Nanobody substitutions against a DUF1330 protein

An isoleucine on a strand of the target, a DUF1330 domain-containing protein, offers a binder both a hydrophobic side chain and a backbone open to hydrogen bonding. Beside it lies a helical surface of nonpolar and charged residues. The structures and binding effects described here all come from prediction, and none is measured.

Target sequence: MAITLCVLLWAAEGEGETLGAYESDVLTLVPAHGGRVLQRVTNVAHTDDAAHGGVQPTEVQIIEMPDEDALAAYIADPARAGRLDVRERAVARTEILRVRPVD

Starting nanobody, numbered sequentially like the target: DVQLVESGGGLVQPGGSLRLSCAASGFTGDIDLLGWFRQAPGKEREFIGAILLSIGKIFYAISEKGRFTISRDNSKNTLYLQMNSLRPEDTAVYYCAKFVVRFGSPNAEKVYWGQGTLVTVSS

Backbone model:
């Protein structure tokens, strides 16, 4: 059963551009695992700093995956795992919601 | 409050075999991956493979050529890395890692690392 995710990302202080570049790279792997990036948006009221980790996210993504196994495979993708050090530096906080479209 | 303790490292001759163990404890998420990485001197950390704990599915790095096998015991508290046909290039610190995804959590994606166990392959 397909799942839809709302991903909220908070950049580490001073790492807003790094987060954006990192996500642009790893999101290219989503289709390889049968998924789709339905929407990707950046917070226009938000530029950088440690306050990002506390209040508003830096970036929000709506992603569809065929199932949880596909999500796990994306997470474990060797190309993504090879960028783990970049992720650890750039992303202070992540929140993931399972969502559905409102008709 | 995930704890990971690796063991089984040591000195081994080329062509030899070694089995690493990772004792894993702590909370579980909605998606839990437990796996192995290694870091050779002067190199970046390299993914080896992981197991998806809920169903036992194993993922290996694309560069992995079948010399390493991931398994777990029936209690699911211990992850193993069986390394065969070892070469000097396999010399590295081997790390156990747990990647946890928790939907609705303020820290939905988190990686936990063990302290590492040294494997030296030398004649």
């Amino acid at each position: 059963m397909a799942i839809t995710l709302c991903v909220l990302l908070w950049a580490a202080e001073g790492e807003g551009e790094t987060l954006g570049a990192y996500e642009s790279d790893v999101l290219t792997l989503v289709p390889a695992h049968g998924g789709r990036v339905l929407q990707r948006v950046t917070n226009v009221a938000h530029t950088d700093d440690a306050a990002h980790g506390g209040v508003q996210p830096t970036e929000v993504q709506i992603i569809e995956m065929p199932d949880e196994d596909a999500l796990a495979a994306y997470i474990a993708d060797p190309a993504r795992a090879g960028r783990l050090d970049v992720r650890e530096r750039a992303v202070a906080r992540t929140e993931i919601l399972r969502v559905r479209p409102v008709d | 409050d995930v704890q990971l303790v690796e063991s089984g490292g040591g000195l081994v001759q080329p062509g030899g075999s070694l089995r690493l163990s990772c004792a894993a404890s702590g909370f579980t998420g909605d998606i839990d991956l437990l796996g192995w990485f290694r870091q050779a001197p002067g190199k970046e950390r390299e993914f080896i493979g992981a197991i998806l704990l809920s169903i036992g599915k194993i993922f290996y790095a694309i560069s992995e050529k079948g010399r390493f096998t991931i398994s777990r015991d029936n209690s699911k508290n211990t992850l193993y890395l069986q390394m065969n046909s070892l070469r000097p290039e396999d010399t590295a610190v081997y790390y156990c890692a747990k990647f946890v995804v928790r939907f609705g959590s303020p820290n939905a994606e988190k990686v936990y690392w063990g302290q590492g166990t040294l494997v030296t392959v030398s004649s």

The binder's CDR3 loop follows the strand, where G104 and A108 form backbone hydrogen bonds with target I96 and T94, respectively. Binder E109 forms salt bridges with target R80 and R87, while CDR1, CDR2 and several framework residues cover the helical surface. Each variant is compared with the baseline, the best design so far, and every substitution is in the binder.

With S105Y in place, the binder is predicted to roughly match the baseline. Both serine and tyrosine at this CDR3 position only graze target T94 and E95, so the ring adds little contact. Binder P106 loses its hydrogen bond to target R93, and serine is kept.

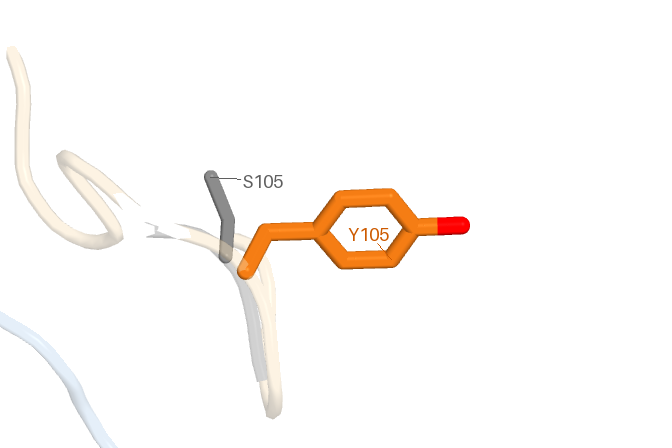
S105Y, with the old side chain gray and the new one orange; target residues, blue in close-ups, are too distant to be drawn here. These views use one predicted model apiece and draw its polar contacts as dashes; the discussion ignores those that don't recur across predictions.

I55H is predicted to make the binder far more potent at binding the target. This CDR2 residue only brushes target D69 before and after, and binder E109 loses its packing on target I96. A polar side chain may suit an acidic neighbor better, but the contacts do not explain so large a gain. The variant becomes the baseline.

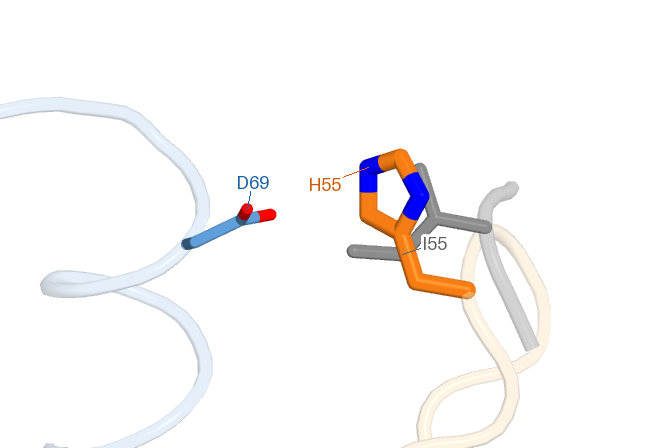
I55H beside target D69.

It would seem that I31S+F103M+A108L leaves computed affinity far lower. In the baseline, I31 in CDR1 rests on target L71 and A72, F103 in CDR3 on target L5, L71 and I96, and A108 against the strand. The variant cannot be placed reliably on the target, and no single substitution can be blamed.

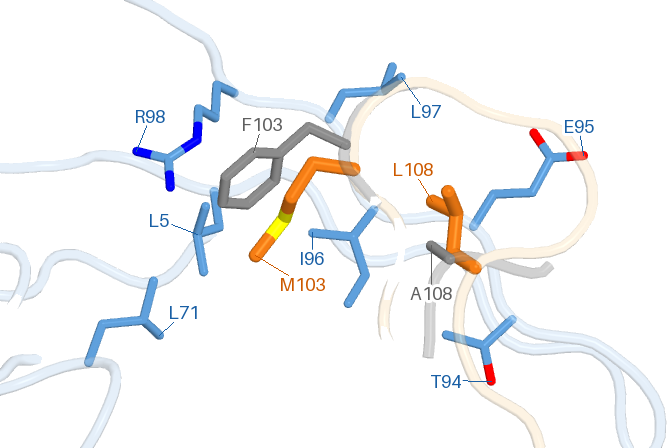
F103M and A108L with target L5, L71 and T94 through R98.

Consider F99L, in CDR3. Predicted affinity is neither clearly raised nor lowered. Phenylalanine packs against target I75, whereas leucine only skims I75, R80 and L84. Other binder residues compensate, perhaps: I31 gains contact with target I75 as L33 loses it. The baseline is unchanged.

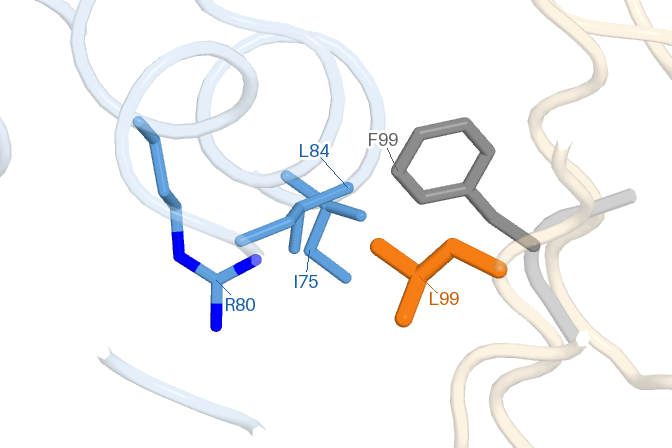
F99L among target I75, R80 and L84.

With L33R+F103V+V111F in place, the binder is expected to fall far below the baseline. The original residues all make hydrophobic contacts, including L33 in CDR1 with target I75 and A76, and V111 in CDR3 with target L84. No dependable binding arrangement emerges. Burying a charge, shrinking one side chain or enlarging another could each contribute.

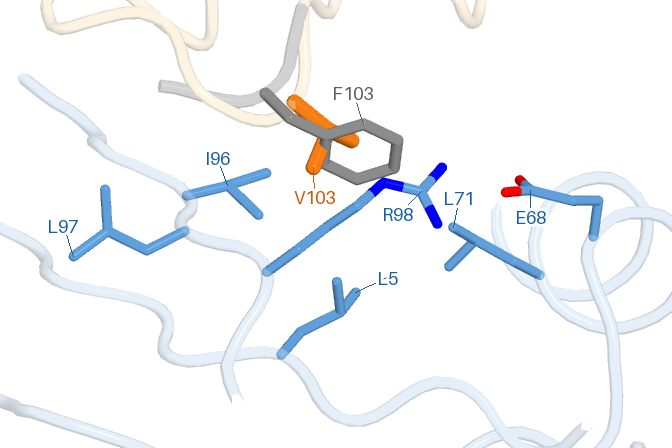
F103V near target L5, L71 and I96.

H55A+G104K+N107V renders modelled binding far weaker. Alanine gives up the light contact with target D69, while in CDR3 lysine keeps the backbone bond to target I96 and valine, like asparagine, grazes T94. Binder F103 also leaves target L71. The cost cannot be divided among the substitutions.

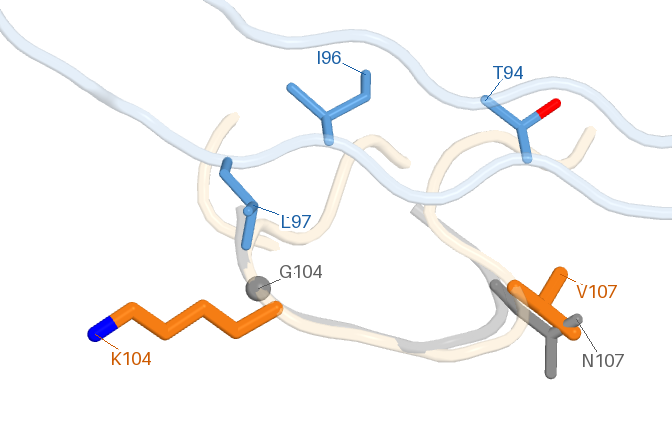
G104K and N107V alongside target T94, I96 and L97.

L33Y appears to leave predicted affinity far lower. Leucine fits against target I75 and A76, but tyrosine yields no trustworthy complex. Together with the earlier variant carrying arginine, this suggests a tight nonpolar space that poorly accommodates longer, more polar side chains.

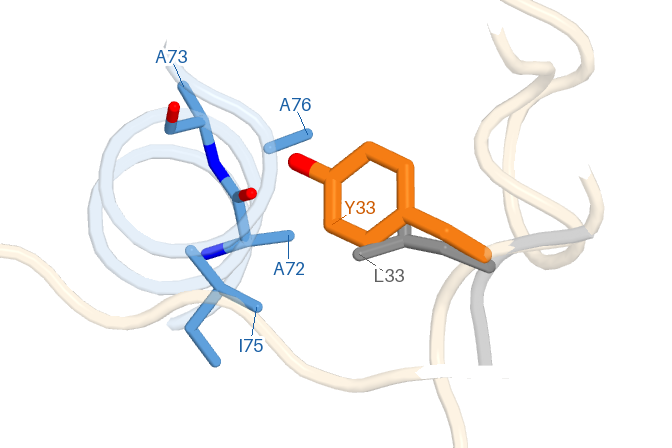
L33Y laid onto the earlier design's pose, with target A72, A73, I75 and A76.

Consider G104V. Computed affinity is greatly lowered relative to the baseline. Glycine's backbone bond to target I96 disappears, and valine finds no lasting contact. Glycine can adopt backbone angles that are costly for other residues, and the loop may rely on that freedom.

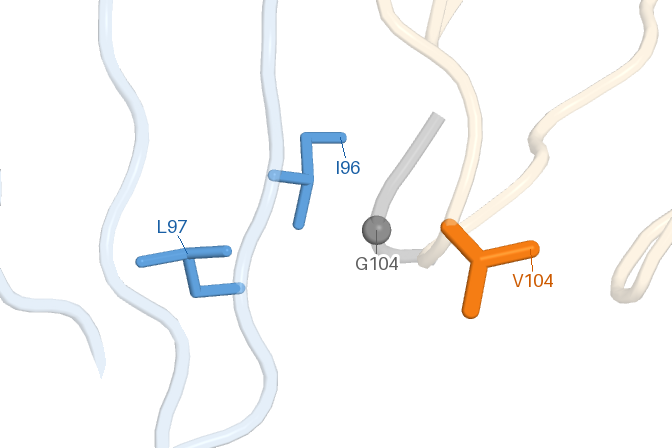
G104V beside target I96 and L97.

With F59Y+G104L+V111F in place, the binder is predicted to underperform the baseline by a wide margin. Tyrosine in CDR2 still covers target A73 and A76, and phenylalanine still meets target L84. Leucine keeps the bond to target I96 and adds packing on L97. However, binder F37 loses target L84, and binder F103 loses target L5. Replacing glycine is a plausible cause, though it is not isolated here.

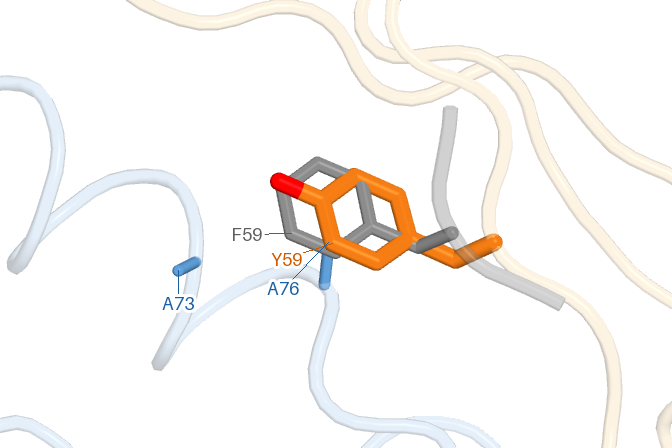
F59Y with target A73 and A76.

F59L is expected to render the binder less potent at binding. Leucine retains target A73 but no longer reaches A76, which binder L33 also loses. A new contact between binder K57 and target D69 apparently fails to compensate, suggesting that the broad aromatic ring covers these small alanines better.

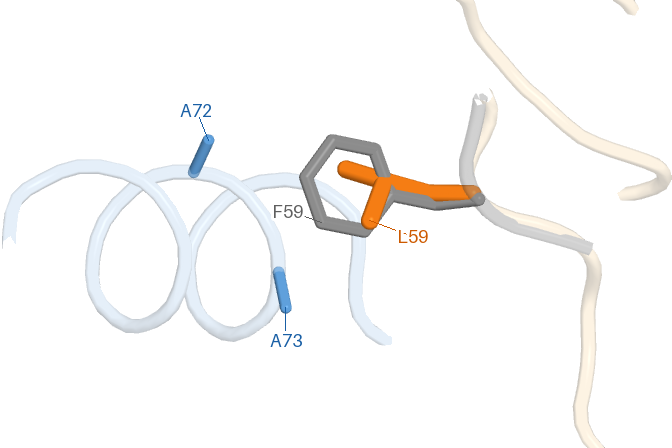
F59L near target A72 and A73, with the old binder laid onto the new pose.

It would seem that G104I leaves modelled affinity far lower. The backbone bond to target I96 survives, so the contacts do not account for the loss. Strain in the loop would fit the results at this position better than loss of that bond alone.

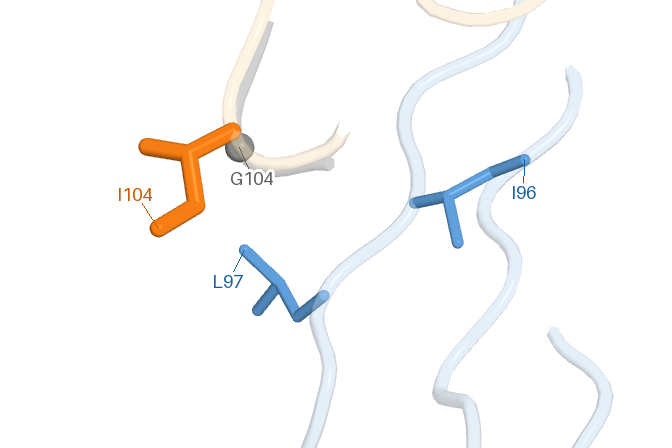
G104I next to target I96 and L97.

Consider V101L+A108V+V111P, all in CDR3. Predicted affinity is sharply lowered. Leucine packs against target I96, which valine only grazed, and proline maintains contact with target L84. Position 108, however, loses its backbone bond to target T94 and its packing on E95 and I96, while binder E109 loses its salt bridge to target R80. The combination may shift the loop away from its partners.

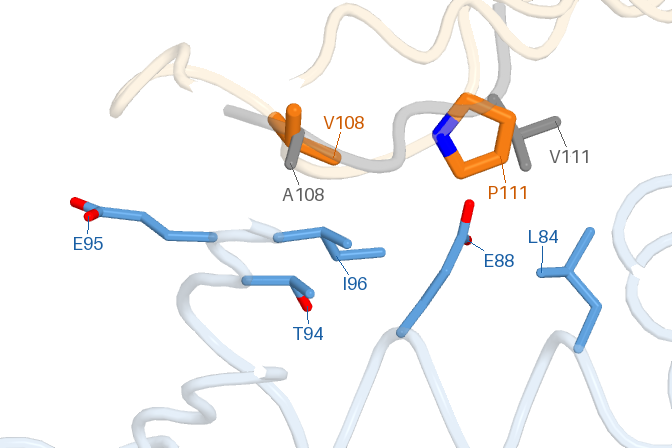
A108V and V111P with target L84, E88, T94, E95 and I96.

With H55R+F99L+F103I in place, the binder is predicted to outperform the baseline. Where histidine only brushed target D69, arginine forms a salt bridge with it and packs against both D69 and A72. Position 99 trades target I75 for L84, and position 103 keeps target I96 while giving up L5 and L71. The new charge pair is a reasonable explanation, especially as F99L alone was neutral, but its effect is not isolated. All three substitutions pass into the new baseline.

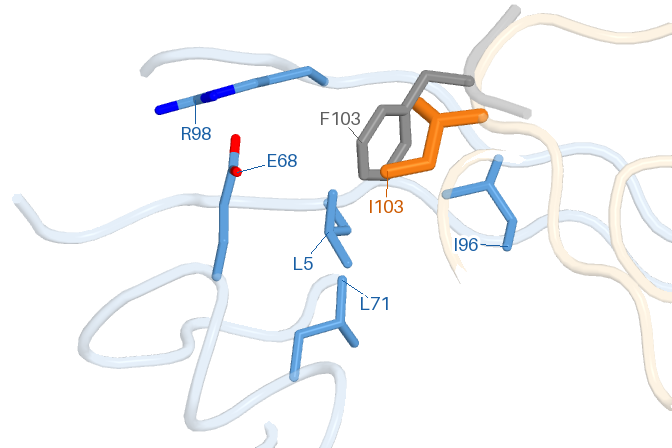
F103I among target L5, L71, I96 and R98.

A108Y renders computed binding weaker than that of this baseline. Alanine bonds to target T94 and nestles against E95 and I96, whereas tyrosine only skims T94 and I96. Binder G104 loses its backbone bond too, and binder N107 switches its hydrogen bond from target T94 to I96. A bulky side chain probably prevents the backbones from approaching closely.

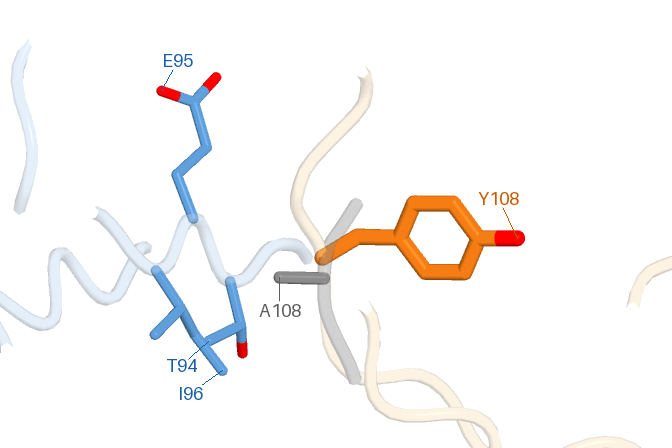
A108Y beside target T94, E95 and I96.

G104Y appears to leave predicted affinity lower. Tyrosine preserves the bond to target I96 and adds packing on L97, but binder R55 loses target A72 and binder N107 loses its bond to target T94. Extra contact again seems a poor exchange for glycine's freedom.

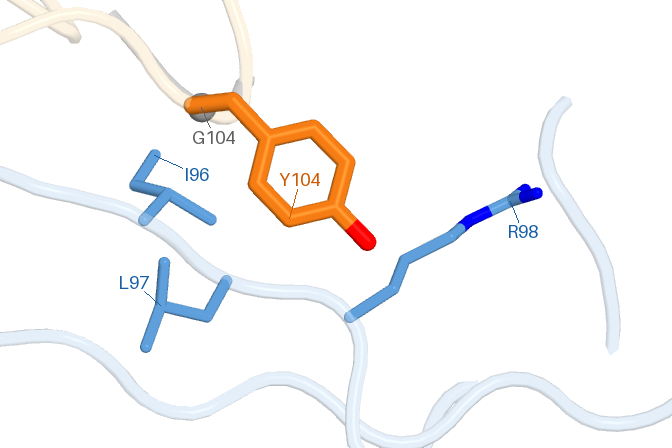
G104Y with target I96, L97 and R98.

Consider I31T+S105T+N107E. Expected affinity stays about level. T31 retains target A72 and I75 but loses L71, T105 remains at the margin of the strand, and E107 gives up asparagine's bond to target T94. Gains elsewhere, such as binder L33 against target I75, may offset these losses. The baseline stands.

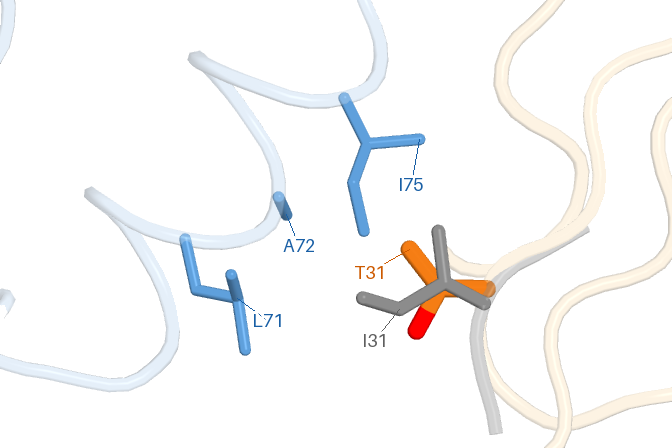
I31T near target L71, A72 and I75.

With I31Y+V101I+R102S in place, the binder approximately matches the baseline in predicted affinity. Y31 covers target L71, A72 and I75 as isoleucine did, and I101 keeps valine's contact with I75. Neither residue at CDR3 position 102 engages the target steadily. The largely preserved packing fits the outcome, and these substitutions are not carried forward.

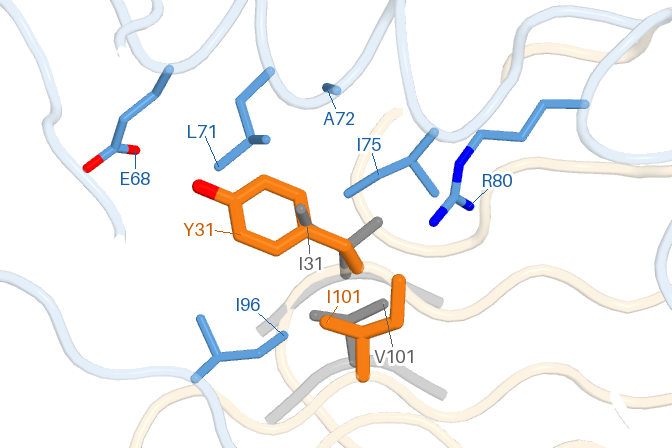
I31Y and V101I with target L71, A72, I75, R80 and I96.

The best design overall differs from the start by I55R+F99L+F103I. It is predicted to bind far better, and its interface is modelled with confidence.

Final sequence: DVQLVESGGGLVQPGGSLRLSCAASGFTGDIDLLGWFRQAPGKEREFIGAILLSRGKIFYAISEKGRFTISRDNSKNTLYLQMNSLRPEDTAVYYCAKLVVRIGSPNAEKVYWGQGTLVTVSS

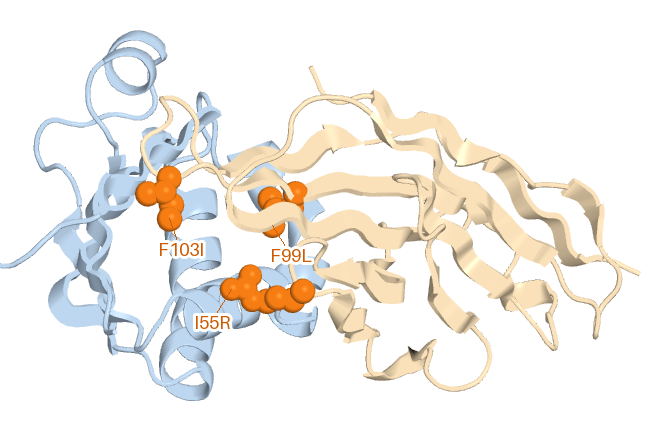
The final complex, with the target pale blue, the binder pale orange and the side chains that differ from the start as orange spheres.

Against this target, the predictions favor a CDR3 loop that pairs closely with the strand at T94 and I96, using glycine at binder position 104, alanine at 108 and a hydrophobic residue at 103. On the helical surface, they favor leucine at binder position 33 and phenylalanine at 59 over target A76, with nonpolar side chains at 37, 99 and 111 around target L84. Complementary charges complete the preferred interface, with binder R55 facing target D69 and binder E109, which is never varied, facing target R80 and R87. Binder positions 31, 102 and 105 appear more tolerant. The changes to avoid are a side chain at 104, bulk at 108, a large or charged residue at 33 and removal of the ring at 59.